A phenylalanine in a short helix, with a methionine on the loop beside it, marked out the binding site on our target, the NADP-reducing hydrogenase subunit HndA from Bacteroidota.

The target sequence was: MSEDNLKTPIYICMGSSCFSKGSKNLVVIINNLIEQYQLQSLVDFRGKRCFDKCAEGPNLQIGDTIYNHVTPENVGPIILNYFNIHENSNSD

We began with this 86-residue minibinder: SFSPEVVKELEGLFKELLEAKKNDPEEAQEAGVKFFRRLKKSPDPKEVLEKLKKYDEDFADFFAEKVDEATEEDLEPIGLMIKLMN

In silico complex, binder last:
């Protein structure tokens, strides 16, 4: 369990409605993104069962900010922009 | 509606999950998927989960919310979510 004040919590909705709407896909993508950019020291990735807006899900919370209608296409940019991480174009 | 042997088997697997959680998140992920796969094959999974709440209510509630609709393809994301439970 991390008590580190330097880590930013990321919550993914784990409720059954959000799970069916796509948060199950997002949890895999977020996990891979954390590994890819080595964010383990910056991020405390957790699950949260109720965002009170499951109908507008999938929901993602980063710090105190809640994002609605999160998709496989936008979740990466949302997280990278929050942490001010720019993709390196070393040979793209 | 369920046999004592099945309940004891599920209780054992649930306790293995709880022990793994203390040690290694990756082992908790594997133990949780193993428990959940066996749970889905039991005749009254939610009744078993009510009995298991005494050991860990958060895990029991998590599994109860998923057991009716989750499929084999959902085991990877479910395992990851088990790892995310603190």
């Amino acid at each position: 369990m991390s008590e580190d004040n330097l880590k930013t919590p990321i919550y993914i909705c784990m409720g059954s409605s959000c799970f069916s709407k796509g948060s199950k896909n997002l949890v895999v993508i977020i996990n891979n993104l954390i590994e890819q950019y080595q964010l383990q020291s910056l991020v405390d990735f957790r699950g949260k069962r109720c965002f009170d807006k499951c109908a507008e899900g999938p929901n993602l919370q980063i710090g105190d900010t809640i994002y609605n209608h999160v998709t496989p296409e936008n979740v990466g940019p949302i997280i990278l922009n929050y942490f001010n991480i720019h993709e390196n174009s070393n040979s793209d | 509606s369920f046999s004592p042997e099945v309940v004891k088997e599920l209780e054992g697997l649930f306790k293995e999950l709880l022990e793994a959680k203390k040690n290694d998140p990756e082992e908790a992920q594997e133990a949780g998927v193993k428990f959940f796969r066996r749970l889905k094959k039991s005749p009254d999974p939610k009744e078993v989960l009510e009995k298991l709440k005494k050991y860990d209510e958060d895990f029991a509630d998590f599994f109860a919310e998923k057991v009716d609709e989750a499929t084999e393809e959902d085991l990877e994301p479910i395992g990851l979510m088990i790892k995310l439970m603190n």

The binder approached mainly through its fourth and fifth helices. Helix 4 faced the target's Met14, Phe19 and Arg49, while helix 5 ran across the target helix bearing Lys24, Val27, Val28 and Asn31 and reached the strand at Phe45 and Arg46. Every structure, and every gain, loss or tie, was a computational estimate rather than a measurement.

## Step 1: Met81 and Leu84

The predicted outcome of M81F with L84E was a loss of binding, so we kept the starting design. The binder's Met81 had nestled among the target's Met14, Phe19, Ser23 and Val27, and Leu84 had rested against Phe45 and Arg46. The variant could not be placed reliably. A rigid ring may have fitted poorly where methionine could flex, or the new charge may have disliked its greasy surroundings.

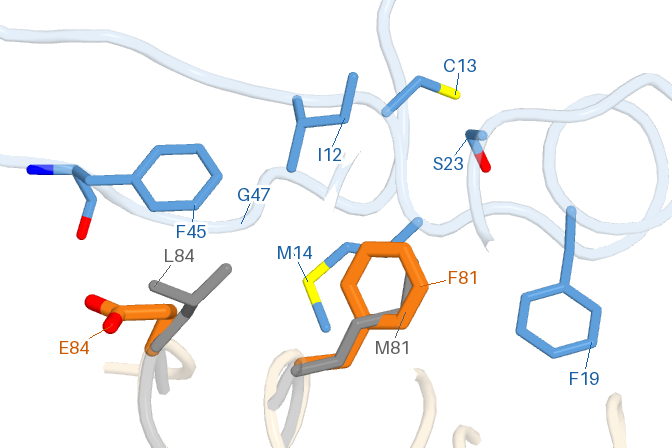
M81F and L84E near the target's Met14, Phe19 and Phe45, with old side chains gray, new ones orange and target residues blue. The close-ups each come from a single predicted structure, whose polar contacts are dashed; the text counts only contacts that most of the models share.

## Step 2: Glu69 and Leu84

By the model's reckoning, the E69V and L84I variant was a stronger binder, and it became the running best. In helix 4, Glu69 had only grazed the target's Ser20, whereas valine met Phe19, as the binder's Ala70 now did too. In helix 5, Ile84 kept the target's Phe45 and Arg46, added Met14 and Gly47, and formed a backbone-to-backbone hydrogen bond with Gly47. Either substitution could have helped by covering more nonpolar surface.

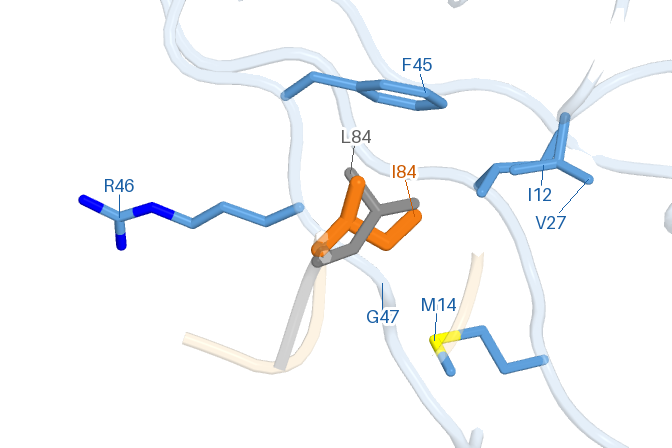
L84I beside the target's Met14, Phe45, Arg46 and Gly47.

## Step 3: Phe62 and Glu76

F62L with E76S was predicted to be strongly affinity-reducing, and we dropped it. The binder's Phe62 had leaned on the target's Met14, and Glu76 on Val28. With both side chains shortened, no dependable binding arrangement emerged. Lost surface contact was a plausible cause, though we could not say at which position.

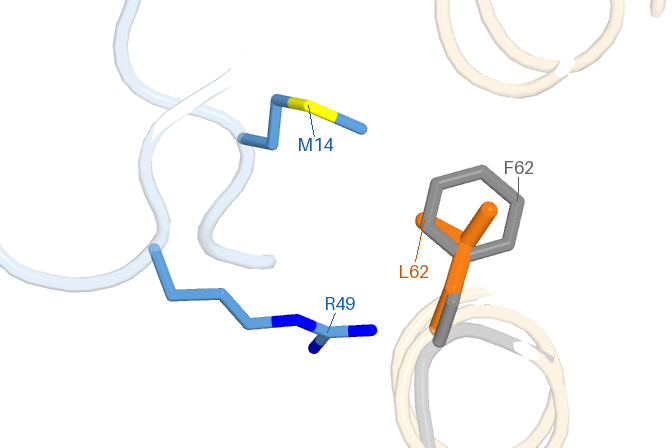
F62L near the target's Met14 and Arg49, with the variant laid onto the earlier design's pose.

## Step 4: Phe62, Glu65 and Leu80

The computed outcome of F62Y, E65L and L80E was a large loss of binding, leaving the running best in place. Phe62 had touched the target's Met14, Glu65 had formed a salt bridge with Arg49, and Leu80 had covered Val27, Val28 and Asn31. The variant's position was uncertain, but the chemistry suggested two problems: leucine could not pair with arginine, and glutamate was an awkward cover for valines.

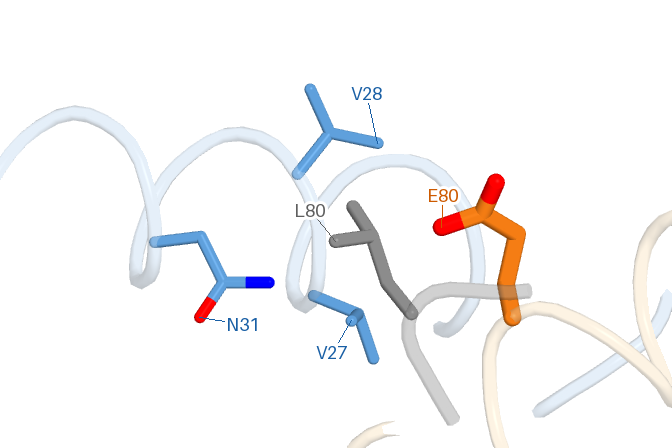
L80E opposite the target's Val27, Val28 and Asn31.

## Step 5: Val69 and Asp74

The model judged the V69T and D74A variant a weaker binder than the running best, and we set it aside. Threonine, shaped like valine but more polar, lost hold of the target's Phe19. In the binder's loop, Ala74 still touched Phe19 but gave up aspartate's salt bridge to Lys24. The binder's Ala70 also left Phe19, and Ile84 left Met14, suggesting a wider loosening.

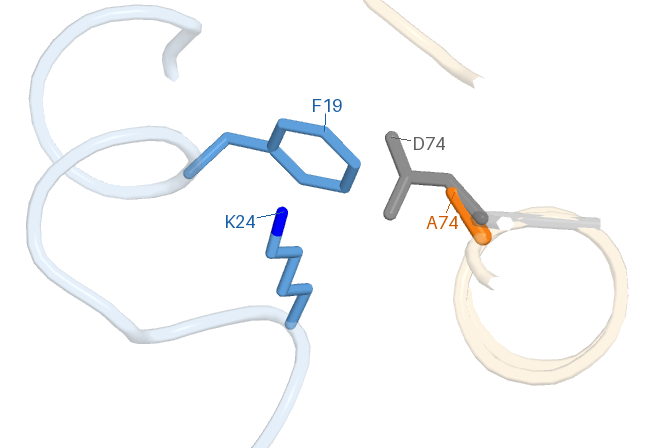
D74A beside the target's Phe19 and Lys24.

## Step 6: Lys66, Glu76 and Ile84

K66Y, E76M and I84L together were predicted to be affinity-reducing and were not kept. Tyr66 preserved lysine's contacts with the target's Met14 backbone and Phe19, adding Gly15 and Ser16. The binder's Glu65 also bonded to Ser16, and Met76 stayed on Val28. But Leu84 surrendered Met14 and Gly47, including the backbone bond, while the binder's Val69 and Ala70 came off Phe19. Apparently the new polar contacts did not repay those losses.

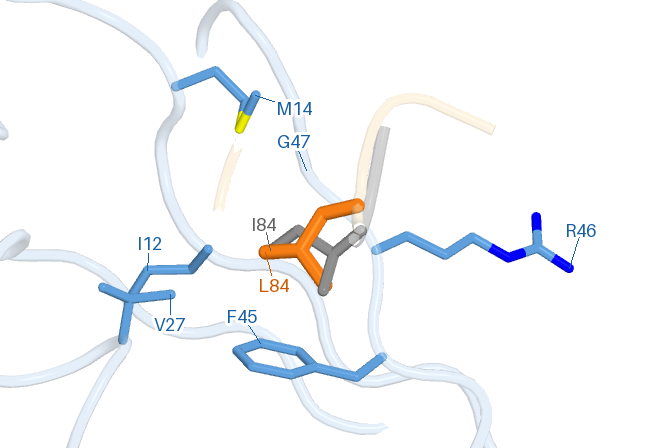
I84L beside the target's Met14, Phe45, Arg46 and Gly47.

## Step 7: Phe62, Glu65 and Pro77

The expected outcome of F62R, E65Q and P77S was a loss of binding, so the running best stood. Arg62 abandoned the target's Met14 and brought a positive charge close to Arg49, just as Gln65 gave up the salt bridge there. Ser77 gained a hydrogen bond to the Lys24 backbone but lost proline's contact with Val28, and the binder's Met85 left Met14. The binder's Asp58 picked up Arg49, seemingly too little to offset the repulsion and lost packing.

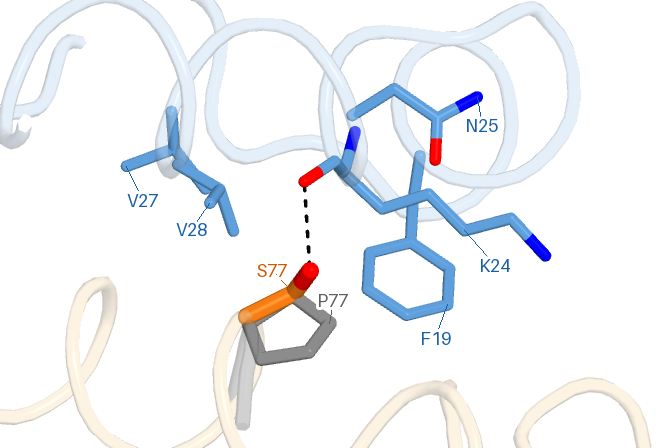
P77S near the target's Lys24, Val27 and Val28.

## Step 8: Lys66, Val69 and Ala70

As modelled, the K66R, V69D and A70I variant was a weaker binder, and we passed it over. Arg66 kept the hydrogen bond to the target's Met14 backbone but traded Phe19 for Ser16. Asp69 also lost Phe19, although Ile70 stayed against it. Elsewhere, the binder's Phe62 left Met14, Asp74 left Phe19, and Glu65 parted from Arg49. Uncovering the phenylalanine probably contributed.

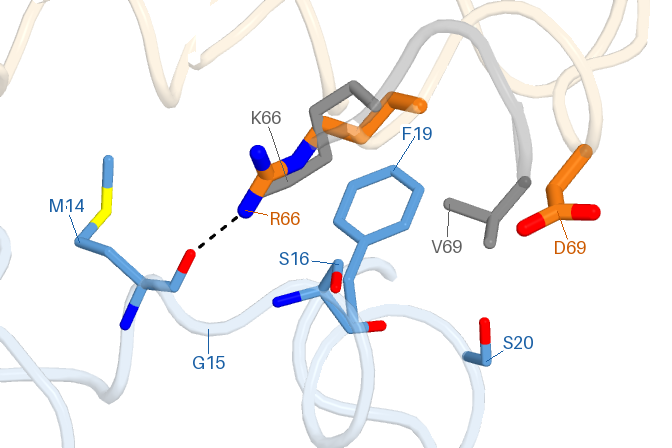
K66R and V69D near the target's Met14, Ser16 and Phe19.

## Step 9: Leu80 and Lys83

L80F with K83L was computed to be strongly affinity-reducing, and we discarded it. Phe80 met the same target residues as leucine, namely Val27, Val28 and Asn31, and position 83 only brushed Asn31 before and after. The contacts did not explain so large a drop.

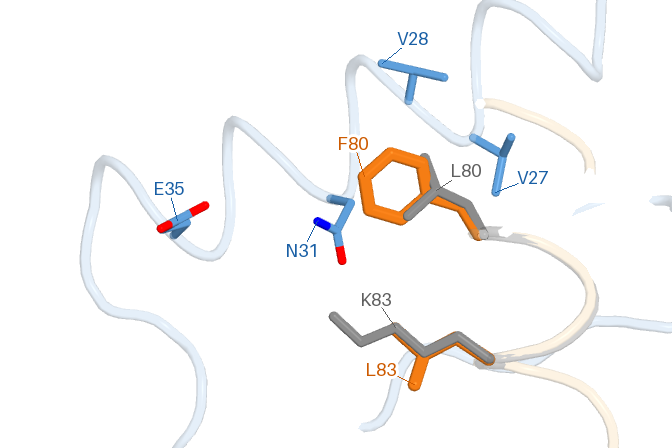
L80F and K83L near the target's Val27, Val28, Asn31 and Glu35.

## Step 10: Val6, Asp61 and Ile82

The predicted outcome of V6A, D61E and I82V was a gain in binding, and all three were carried forward. None of the new side chains held a lasting contact with the target. Position 6 lay in helix 1, position 82 had not engaged the target before either, and Asp61 had by now only skimmed Arg49. The binder's Val69 did gain the target's Ser16, hinting at a small shift in fit, but the cause remained unclear.

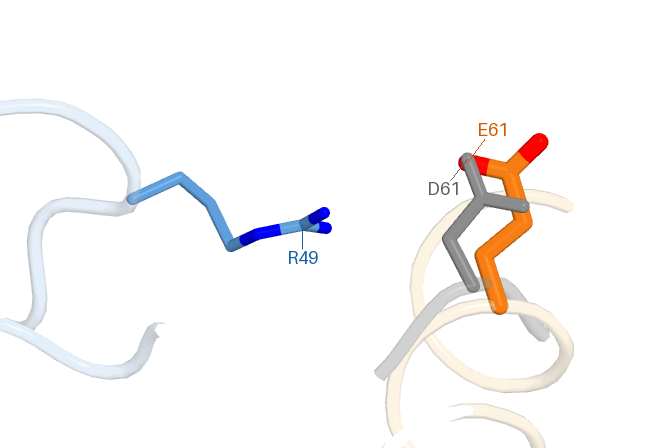
D61E near the target's Arg49.

## Step 11: Glu76, Leu80 and Ile84

By the model's estimate, the E76D, L80M and I84R variant was a far weaker binder, so the running best stayed. The original residues had lined helix 5, covering the target from Val28 across to Met14 and Phe45. The variant found no trustworthy pose. Arginine in a largely nonpolar spot beside the target's own Arg46 was one suspect, although it was not tested alone.

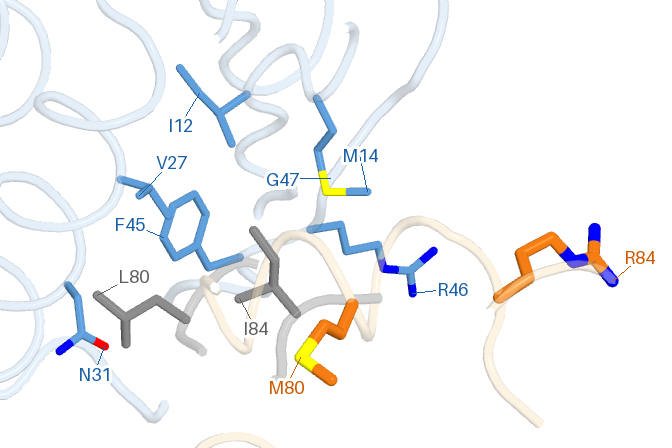
I84R and L80M near the target's Val27, Phe45 and Arg46, with the variant laid onto the earlier design's pose.

## Step 12: Val69 and Met85

V69Y with M85W was predicted to be sharply affinity-reducing and went no further. Tyr69 still touched the target's Ser16 and Phe19, and Trp85, at the binder's tail, still touched Met14. However, the binder's Glu65 lost its salt bridge to Arg49, and Ala70 lost Phe19. The bulkier rings may have pushed these other contacts apart.

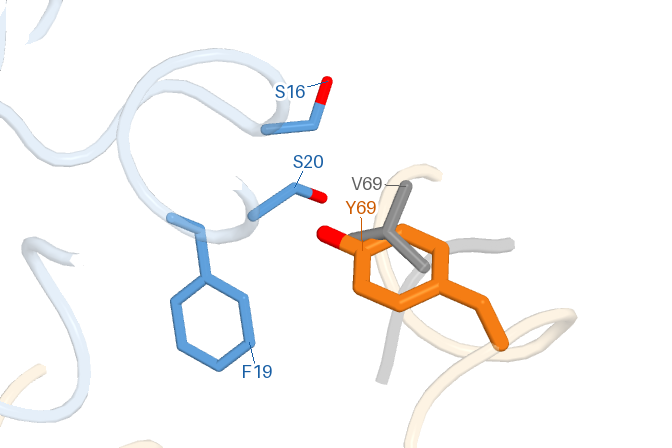
V69Y beside the target's Ser16, Phe19 and Ser20.

## Step 13: Phe62, Val69 and Asp74

The modelled outcome of F62Y, V69A and D74E was a large loss of binding, and we kept none of them. Tyr62 remained on the target's Met14, but Ala69 hardly reached Ser16 or Phe19, and Glu74 kept the Lys24 salt bridge while leaving Phe19. The binder's Glu65 again lost Arg49. New contacts from the binder's Lys66 to Ser16 and Pro77 to Phe19 apparently could not compensate.

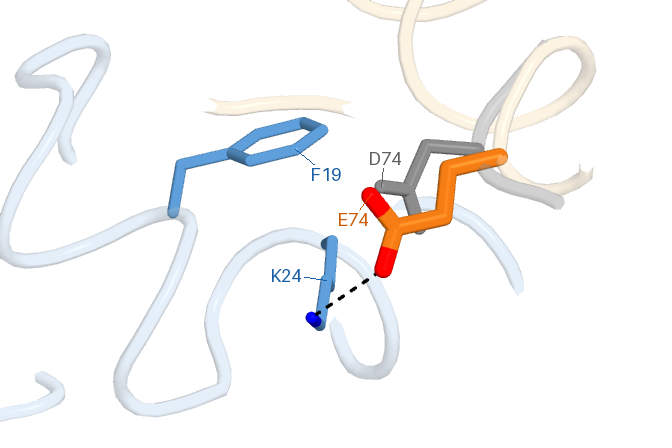
D74E beside the target's Phe19 and Lys24.

## Step 14: Val69 and Ile78

The model rated the V69Y and I78F variant a much weaker binder, and the running best was unchanged. Val69 and Ile78 had both touched the target's Phe19, with valine also meeting Ser16. Neither aromatic replacement kept a stable contact with the target. The space around Phe19 may have been too tight for both rings.

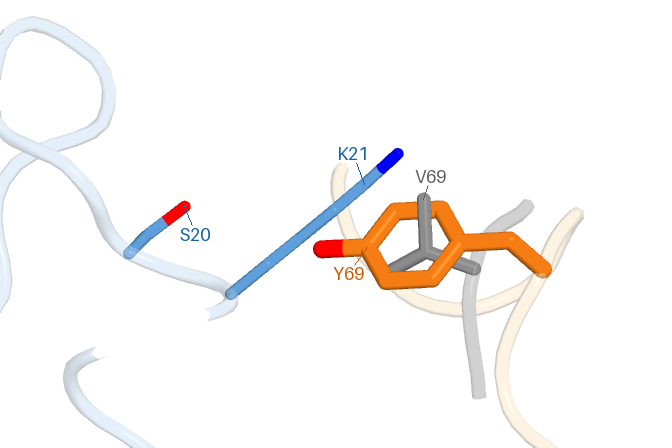
V69Y near the target's Ser20 and Lys21, with the old binder laid onto the new pose.

## Step 15: Phe62 and Lys66

F62W with K66M was predicted to be affinity-enhancing, and this variant became the running best. Trp62 kept the target's Met14, reached Arg49, and hydrogen-bonded to the Met14 backbone, as Lys66 had done before. Met66 lay against Ser16 and Phe19 without carrying a charge. The substitutions looked complementary, with tryptophan taking over the polar job and methionine supplying nonpolar cover. The binder's Asp58 also gained a salt bridge and a backbone hydrogen bond with Arg49.

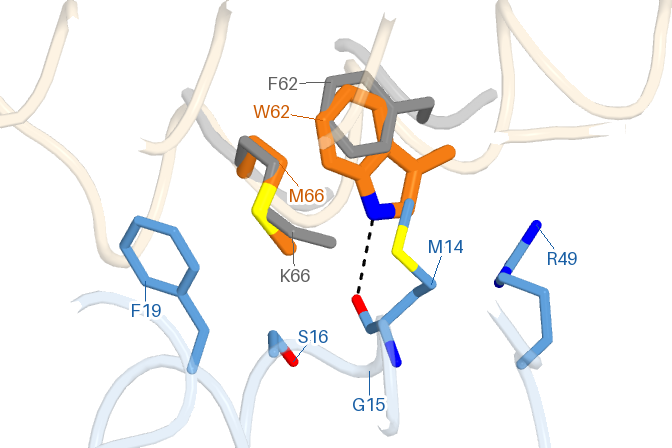
K66M and F62W near the target's Met14, Ser16, Phe19 and Arg49.

## Step 16: Glu30 and Thr71

The computed outcome of E30K with T71G was no real change in binding, so we retained the running best. Position 30, in helix 2, and position 71, in a loop, made no persistent contact with the target before or after, which probably explained the tolerance.

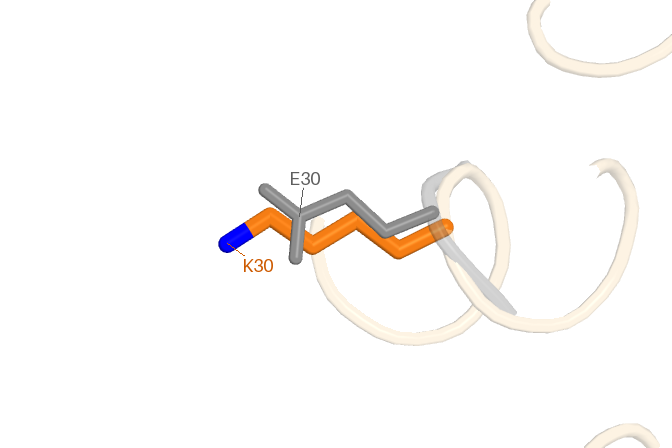
E30K, with no target residue close enough to be drawn.

## Step 17: Trp62 and Ile84

By the model's reckoning, the W62Y and I84A variant was a weaker binder, and we left it behind. Tyr62 reproduced tryptophan's contacts, including the hydrogen bond. Ala84 kept the target's Arg46 and the Gly47 backbone bond but no longer reached Met14 or Phe45. The binder's Val69 also left Phe19, while Pro77 gained it. This suggested that hydrogen bonds could not replace side-chain packing.

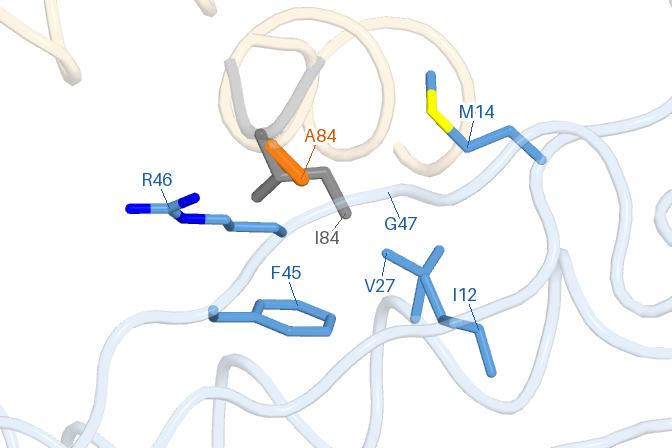
I84A beside the target's Met14, Phe45, Arg46 and Gly47.

## What the target asked for

The best design overall came from step 15. It carried V6A, D61E, F62W, K66M, E69V, I82V and L84I, had a confidently modelled interface, and was predicted to bind far better than the start.

Its sequence was: SFSPEAVKELEGLFKELLEAKKNDPEEAQEAGVKFFRRLKKSPDPKEVLEKLKKYDEDFAEWFAEMVDVATEEDLEPIGLMVKIMN

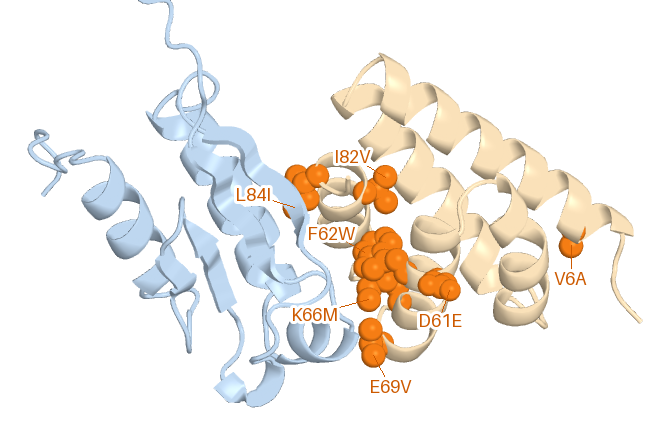
The final complex, with the target pale blue, the binder pale orange and side chains that differ from the start as orange spheres.

Substitutions always came in groups, so preferences at single positions remained inferences. Above all, the predictions favored close nonpolar cover for the target's Phe19 and Met14. Around Phe19, that meant the binder's flexible Met66, compact Val69, Ala70 and Ile78. Around Met14, it meant Met81, Met85, a tryptophan at 62 offering both a ring and a hydrogen bond, and an isoleucine at 84 that also reached Phe45 and Gly47. The binder's Pro77 and Leu80 covered the neighboring target helix around Val28.

At the rim, the predictions favored acidic binder residues, with Asp58 and Glu65 facing the target's Arg49 and Asp74 facing Lys24. They argued against charges at binder positions 80 and 84, a positive charge at 62, anything polar, smaller or much larger than valine at 69, and new aromatic rings at 78, 80, 81 or 85.